Biochemist: The target is a ribosomal protein eL8/eL30/eS12/Gadd45 domain-containing protein, with this sequence: MNNKDKALNLLGLAQRAGKLVTGQGPVLESIRSKRGYYVILAKDASPRSIKQFTDKCHSYEIALNLDYTSEEISRAIGKNRKSCSLTDRGFAKSFASLHR

The starting nanobody, numbered sequentially along its chain, is: EVQLVESGGGLVQAGGSLRLSCAASGRAASHNIFGWFRQAPGKERTFVARILRVTDISYYADSVKGRFTISRDNAKNTVYLQMNSLKPEDTAIYYCAASRVLFIAEDWAYWGQGTQVTVSS

Co-folded model of the target and the binder:
């Protein structure tokens, strides 16, 4: 199993553990509140969305990952979503280590 | 091996222009974010500019806004830094870097060897 598959499985685990917020509104709020430690946005999101999330993550110094499509994210978490945020430091650290 | 190779540095008079290139290969070429950093003698390395690979969204340090432009050619896996209106304080070794993760300078996984830019008064 490669690191991308491991990372997607980790999103699923975080979702089941209640350590993942999903959807544009909740994810943006997790950035503003700094409860989100690591944001994943679909690379096939609209240019406007990519700009919005990039600017927010930049302003609040939150990590932003753009390696996955909406289909990959949605399959991993069991919901049709373009964005999610890891709200647990441990999950965020593990996810980050898979993208070095 | 994964690598980034800078080129285009040199000596230029104040007010002049220079274009740096960064050729990416291996794993670095697949990264989503490319950036330029610089290190003046005796100083810490500082951010200059970055660009997203999948869109042309770019960010600049305040000290270079309006003078420098970062761009990319994905077909050549090459990132450019066009430097205009150069000043003596722009003198530094310029480094290309790649990251999978936007923002957090410590997460830049790949670095080039650097190219010297010297701006004479």
């Amino acid at each position: 199993m490669n690191n991308k598959d491991k990372a997607l499985n980790l999103l699923g685990l975080a979702q089941r553990a209640g350590k993942l917020v999903t959807g544009q509104g909740p994810v943006l709020e997790s950035i503003r509140s700094k409860r989100g430690y690591y944001v994943i946005l679909a690379k096939d999101a609209s240019p406007r969305s990519i700009k919005q999330f990039t600017d927010k993550c930049h302003s609040y110094e939150i990590a932003l990952n753009l390696d996955y499509t909406s289909e990959e994210i949605s399959r991993a978490i069991g919901k049709n979503r373009k964005s999610c945020s890891l709200t647990d430091r441990g999950f965020a650290k593990s996810f980050a280590s898979l993208h070095r | 091996e994964v690598q980034l190779v800078e080129s285009g540095g040199g000596l230029v008079q104040a007010g002049g222009s220079l274009r740096l290139s960064c050729a990416a290969s291996g794993r670095a070429a697949s990264h989503n974010i490319f950036g330029w950093f610089r290190q003046a003698p005796g100083k810490e390395r500082t951010f200059v500019a970055r660009i997203l690979r999948v869109t042309d969204i770019s960010y600049y340090a305040d000290s270079v806004k309006g003078r420098f432009t970062i761009s990319r050619d994905n077909a050549k896996n090459t990132v450019y830094l066009q430097m205009n209106s150069l000043k003596p304080e722009d003198t530094a070794i310029y480094y290309c870097a790649a990251s999978r993760v936007l923002f957090i300078a410590e997460d830049w996984a790949y670095w080039g060897q650097g190219t010297q830019v010297t701006v004479s008064s």

Structural biologist: Nothing here is measured: both the structures and the effects on binding come from computational prediction.

Biochemist: What do R50L and V54I do in the nanobody's CDR2?

Structural biologist: The starting design has no reliable placement, so neither old residue has known partners. The mutant ranks better and becomes the incumbent. I54 grazes target K43 and I50, while L50 makes no consistent contact. Losing a long, charged side chain may ease docking, but either mutation could be responsible.

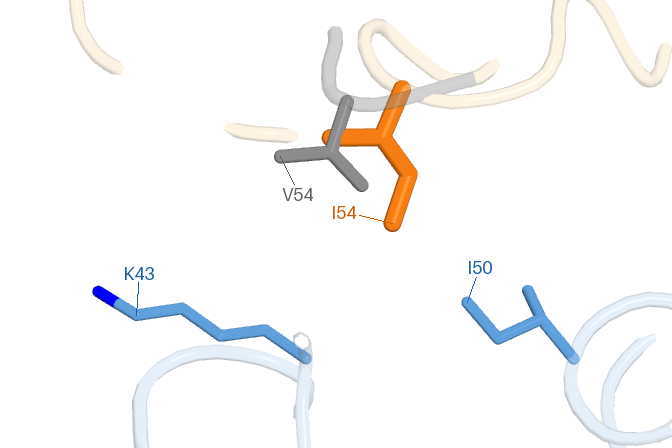
V54I beside target K43 and I50, with the old side chain gray, the new one orange and target residues blue. Dashes in these pictures mark polar contacts in a single prediction; the text counts only contacts that most of the models share.

Biochemist: What about L52A and I57L in CDR2, with L102R in CDR3?

Structural biologist: L52 rests on target T54 and L66, and I57 on the helix at I50, K51 and T54. L102 lies against target L64, and their backbones hydrogen-bond. Predicted binding is far weaker, with no dependable pose. Shrinking, reshaping and charging these hydrophobic contacts together probably removes too much support.

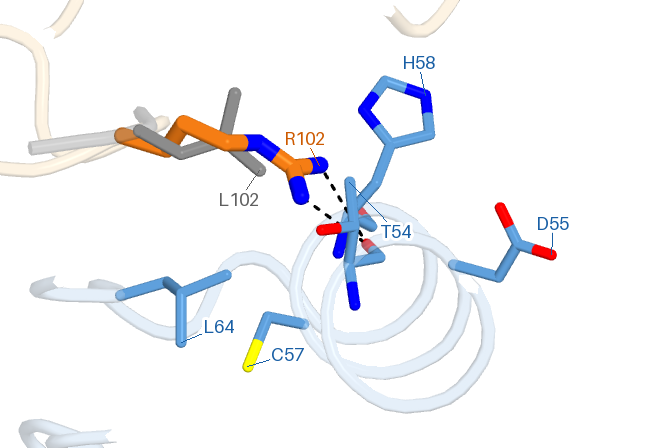
L102R with target T54, D55, C57, H58 and L64.

Biochemist: And F103G alone, in CDR3?

Structural biologist: F103 only brushes target I62. Removing its ring is expected to help, and this mutant takes over. G103 has no regular partner, but L102 gains packing on target T54, and nanobody D107 forms a salt bridge with target R100. Glycine's small size and flexibility may let the loop settle.

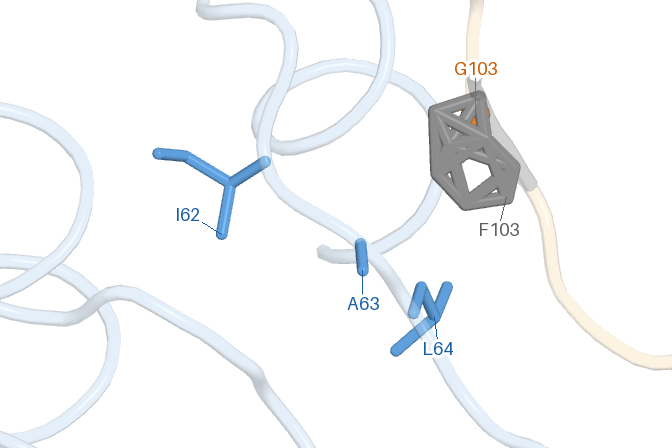
F103G with target I62, A63 and L64.

Biochemist: Suppose the nanobody takes L50D.

Structural biologist: L50 now lightly touches target H58. The mutant ranks worse, although D50 hydrogen-bonds to that histidine and nanobody R100 to the backbone of target H99. Those bonds may not repay the cost of stripping water from a carboxylate, so leucine stays.

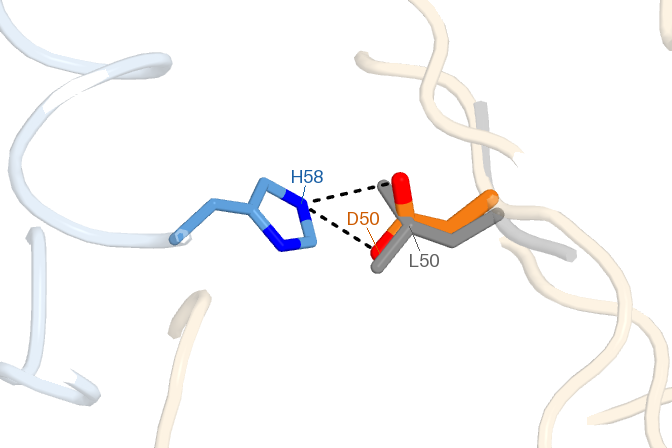
L50D beside target H58.

Biochemist: How do V101L and L102R fare in CDR3?

Structural biologist: V101 sits against target L64 and N65. L102 contacts target T54, H58 and L64, with its backbone bond to L64. The pair is predicted to be very harmful, leaving no credible pose. Arginine probably fits poorly between the target's helix and loop, though L101 may share the blame.

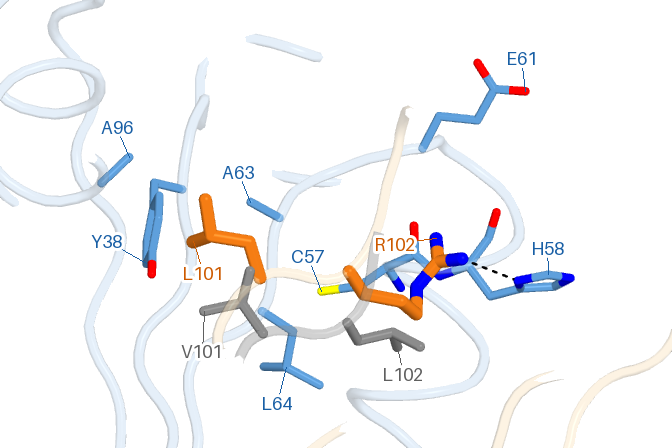
L102R and V101L with target Y38, C57, H58, E61, A63, L64 and A96.

Biochemist: What happens with Y59N in CDR2 and L102I?

Structural biologist: Y59 hydrogen-bonds to the side chains and backbone of target T54 and D55, and leans on both and on H58. L102 holds the same site by target L64. This mutant ranks far worse and cannot be placed reliably. Two neighbouring contacts change shape together, so neither can be singled out.

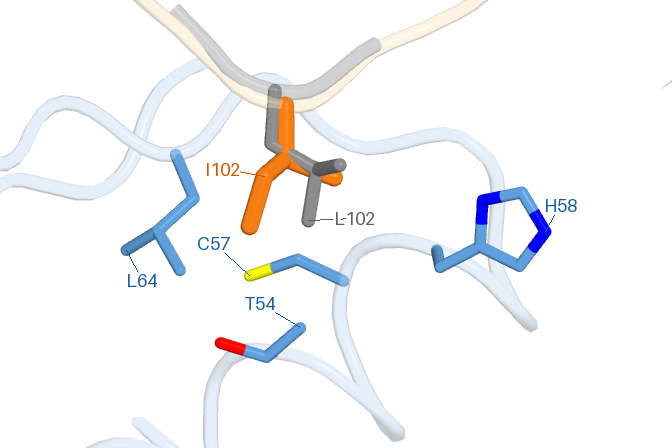
L102I with target T54, C57, H58 and L64.

Biochemist: And N32W in CDR1 with V101D?

Structural biologist: N32 hydrogen-bonds to target D67, while V101 covers target L64 and N65. The combination is expected to hurt badly, and the pose becomes uncertain. Tryptophan may crowd a polar contact, and aspartate brings charge to a spot where a hydrocarbon side chain was packed.

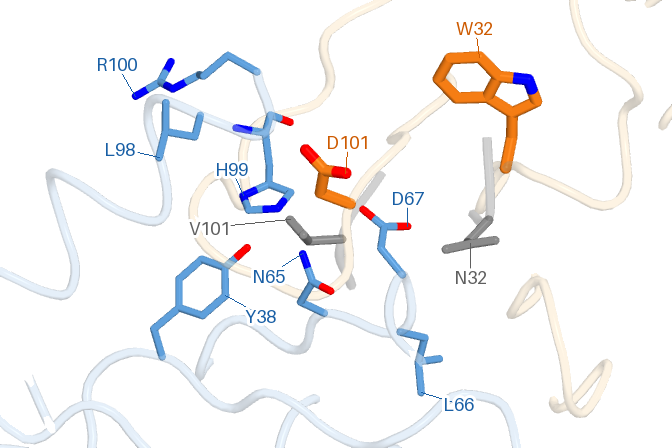
V101D and N32W, laid onto the earlier design's pose, with target Y38, N65, L66, D67, L98, H99 and R100.

Biochemist: What of L52V and T55S in CDR2, plus D107S in CDR3?

Structural biologist: L52 skims target I50, T54 and L66, T55 rests on target I50, and D107 has its salt bridge to target R100. Predicted binding is stronger, and all three are carried forward. V52 just reaches target L66, S55 grazes target I50, and S107 has no steady partner. The contacts don't explain the gain, but the salt bridge appears dispensable.

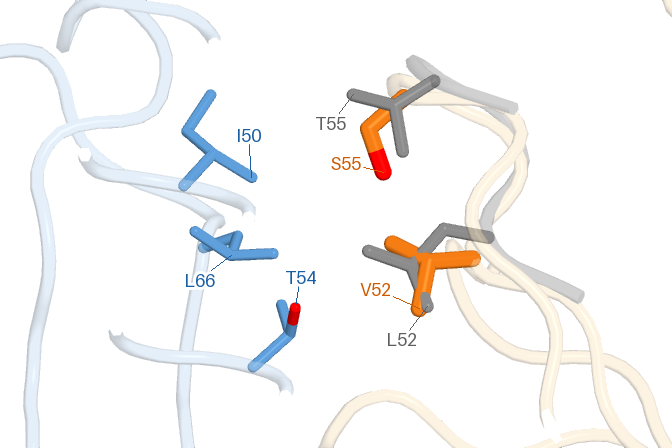
L52V and T55S with target I50, T54 and L66.

Biochemist: How about S55N with L102V?

Structural biologist: S55 is in slight contact with target I50, and L102 with T54 and, more extensively, L64, including the backbone bond. The mutant ranks worse. N55 still grazes target I50, and V102 keeps the bond but packs on target T54 and H58. Nanobody I54 and I104 gain contacts, but I57 loses target I50 and Y59 loses a bond to target T54. CDR2 may have shifted unfavorably, and the incumbent stands.

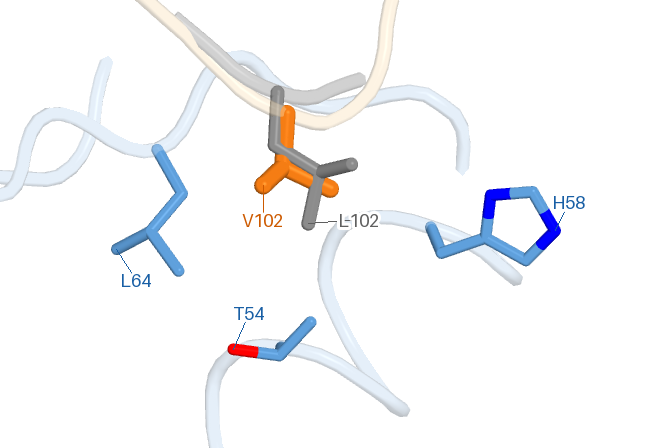
L102V with target T54, H58 and L64.

Biochemist: What does V101H do alone?

Structural biologist: V101 nestles among target Y38, L64 and N65. Histidine is predicted to be harmful. It keeps Y38 and reaches target A96 but leaves L64 and N65, while nanobody L102 gains target H58. The larger, more polar ring apparently cannot sit against the loop as valine does.

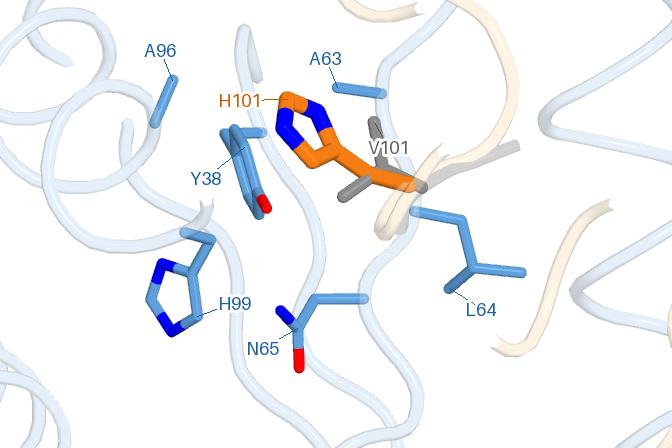
V101H with target Y38, A63, L64, N65, A96 and H99.

Biochemist: And Y59N paired with L102V?

Structural biologist: Y59 spans target T54, D55 and H58, and L102 packs on target T54 and L64. This mutant ranks better and is the new incumbent. N59 hydrogen-bonds to target D55 and H58, and V102 touches target T54, H58 and L64, retaining the backbone bond. Nanobody L50 and framework F47 also close onto H58. Each mutation appeared earlier in a poorer mutant, so the two smaller side chains may work together to let that histidine fit.

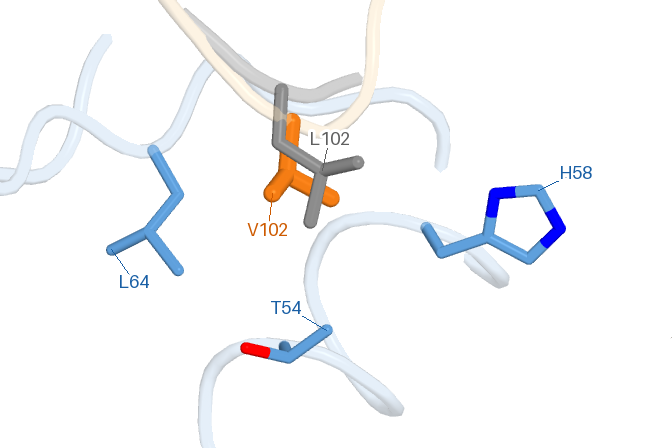
L102V among target T54, H58 and L64.

Biochemist: What about I57L and S58G in CDR2?

Structural biologist: I57 lies along target P47, I50 and K51, and the backbone of S58 hydrogen-bonds to K51. Predicted binding is much weaker. L57 retains only target K51, G58 merely brushes it, and nanobody N59 loses target H58. Altered branching and a more flexible backbone plausibly loosen CDR2 from the helix.

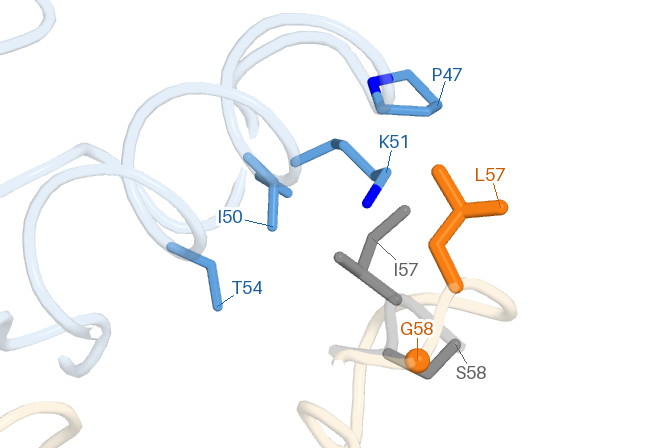
I57L and S58G with target P47, I50, K51 and T54.

Biochemist: How does W108Y in CDR3 turn out?

Structural biologist: W108 has no consistent target partner. The swap is predicted to be harmless, but with no gain it is not kept. Y108 also stays clear of the target, which probably explains the indifference.

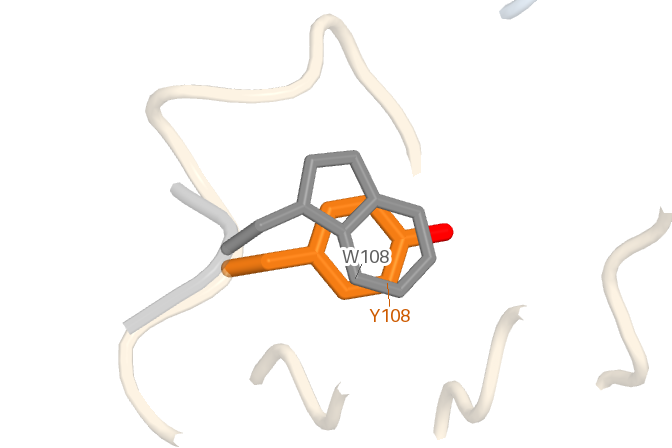
W108Y, with no target residue close enough to draw.

Biochemist: And W108Y together with I57T and V101E?

Structural biologist: W108 is off the interface, I57 covers target P47, I50 and K51, and V101 covers target A63, L64 and N65. The mutant ranks worse. T57 touches target K51 and T54, while E101 leaves the loop to hydrogen-bond with target Y38. Y108 touches nothing and was neutral alone, so lost hydrophobic packing at 57 or 101 is the likelier cause.

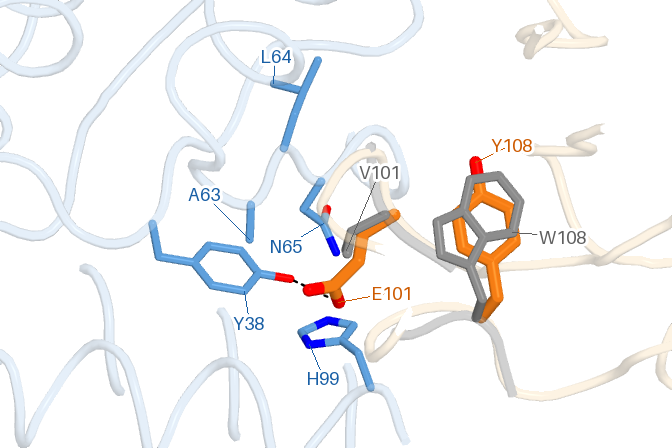
V101E and W108Y with target Y38, A63, L64, N65 and H99.

Biochemist: What do A105T and A109V do in CDR3?

Structural biologist: Neither alanine engages the target. The mutant ranks about level, so the incumbent remains. The new residues make no lasting contacts either, and although nanobody V101 loses target A63, modest changes here seem to matter little.

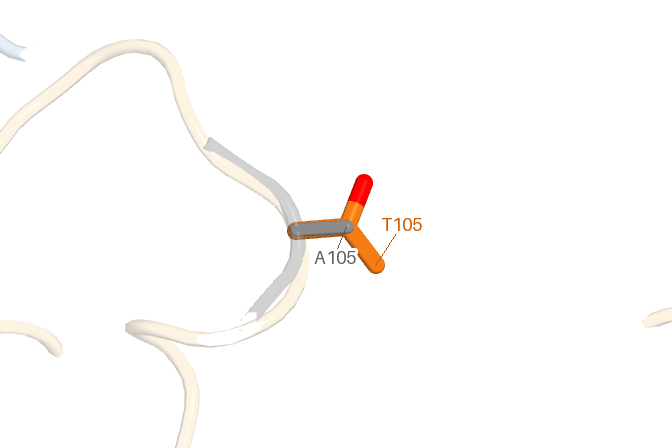
A105T, with no target residue near enough to draw.

Biochemist: How about N32D with V101K?

Structural biologist: N32 grazes target L66 and D67, and V101 sits on target A63, L64 and N65. These mutations are expected to hurt severely, and no trustworthy pose remains. Aspartate could repel target D67, and lysine is probably too long and charged for valine's site.

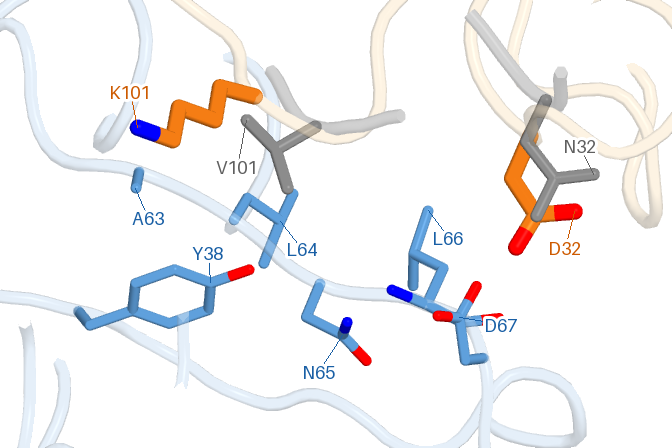
V101K and N32D with target Y38, A63, L64, N65, L66 and D67.

Biochemist: And L50Y, I57F and V102G together?

Structural biologist: L50 meets target H58, I57 meets target P47, I50 and K51, and V102 bridges target T54, H58 and L64. The mutant ranks far worse, without a settled pose. The rings may crowd the helix while glycine leaves a cavity, but their effects cannot be separated.

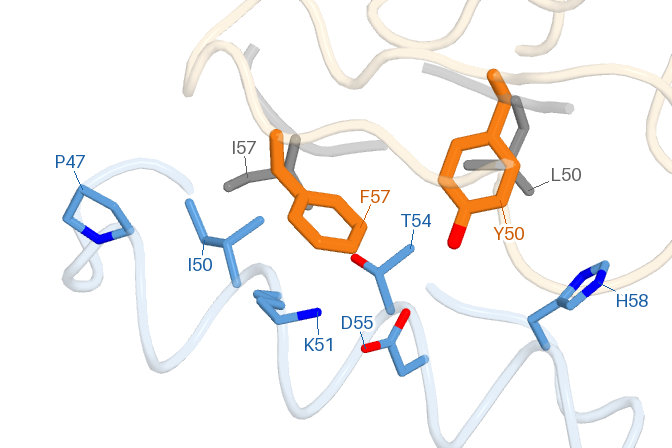
I57F and L50Y with target P47, I50, K51, T54, D55 and H58.

Biochemist: What follows from A29F in CDR1, N59Y and A105D?

Structural biologist: The alanines have no steady partners, whereas N59 bonds to target D55 and H58. Predicted binding is far weaker. F29 and D105 stay out of contact, and Y59 bonds to target T54 and D55. Nanobody R100 gains a salt bridge to target D67, but F47 and L50 lose target H58, and V52 loses target L66. Tyrosine may disrupt the close fit, though it is not tested alone.

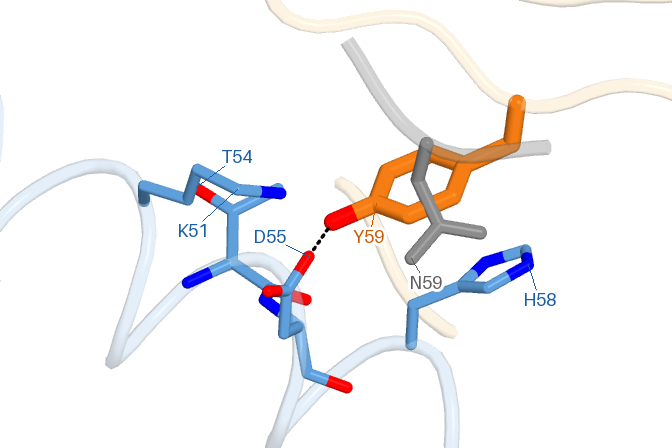
N59Y with target K51, T54, D55 and H58.

Biochemist: What does V101W do?

Structural biologist: V101 packs against target A63, L64 and N65. Tryptophan is predicted to be very harmful, and the nanobody no longer docks convincingly. The indole is probably too bulky for this site.

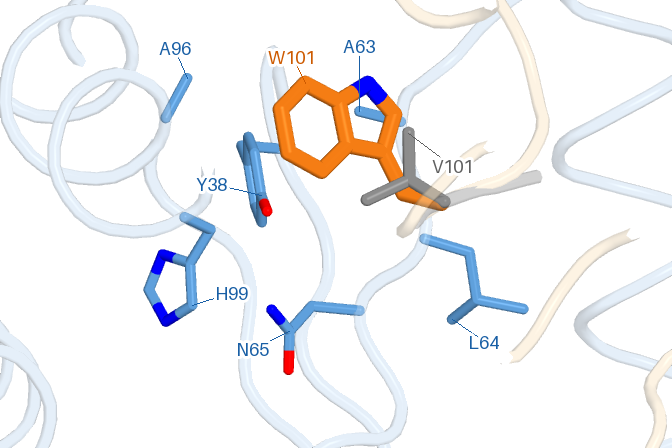
V101W with target Y38, A63, L64, N65, A96 and H99.

Biochemist: Which design is best overall?

Structural biologist: The incumbent, carrying R50L, L52V, V54I, T55S, Y59N, L102V, F103G and D107S. It ranks far better than the start and has a confidently predicted interface: EVQLVESGGGLVQAGGSLRLSCAASGRAASHNIFGWFRQAPGKERTFVALIVRISDISNYADSVKGRFTISRDNAKNTVYLQMNSLKPEDTAIYYCAASRVVGIAESWAYWGQGTQVTVSS

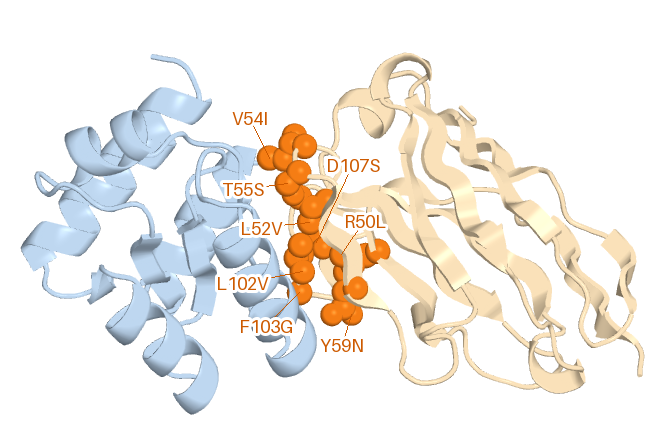
The whole final complex, with the target pale blue, the nanobody pale orange and side chains that differ from the start as orange spheres.

Biochemist: So what does this target want from a binder?

Structural biologist: The predictions favor compact side chains against its helix and the following loop. On the helix, nanobody I57 covers target P47, I50 and K51, and the S58 backbone bonds to K51. Target H58 is enclosed by nanobody F47, L50, N59 and V102, with the small, polar N59 also bonding to target D55.

Along the loop, the predictions favor valine at 101, valine at 102 with its backbone bond to target L64, and glycine over phenylalanine at 103. Nanobody I104 covers target I62 and A63, V52 meets target L66, and R100 bonds to the backbone of target H99.

They disfavor bulk or charge at 101, aspartate at 50, and every tested combination containing arginine at 102 or replacing I57. Conservative changes at 105, 108 and 109 offer little. An added hydrogen bond or salt bridge is not expected to compensate for disturbing the close hydrophobic fit.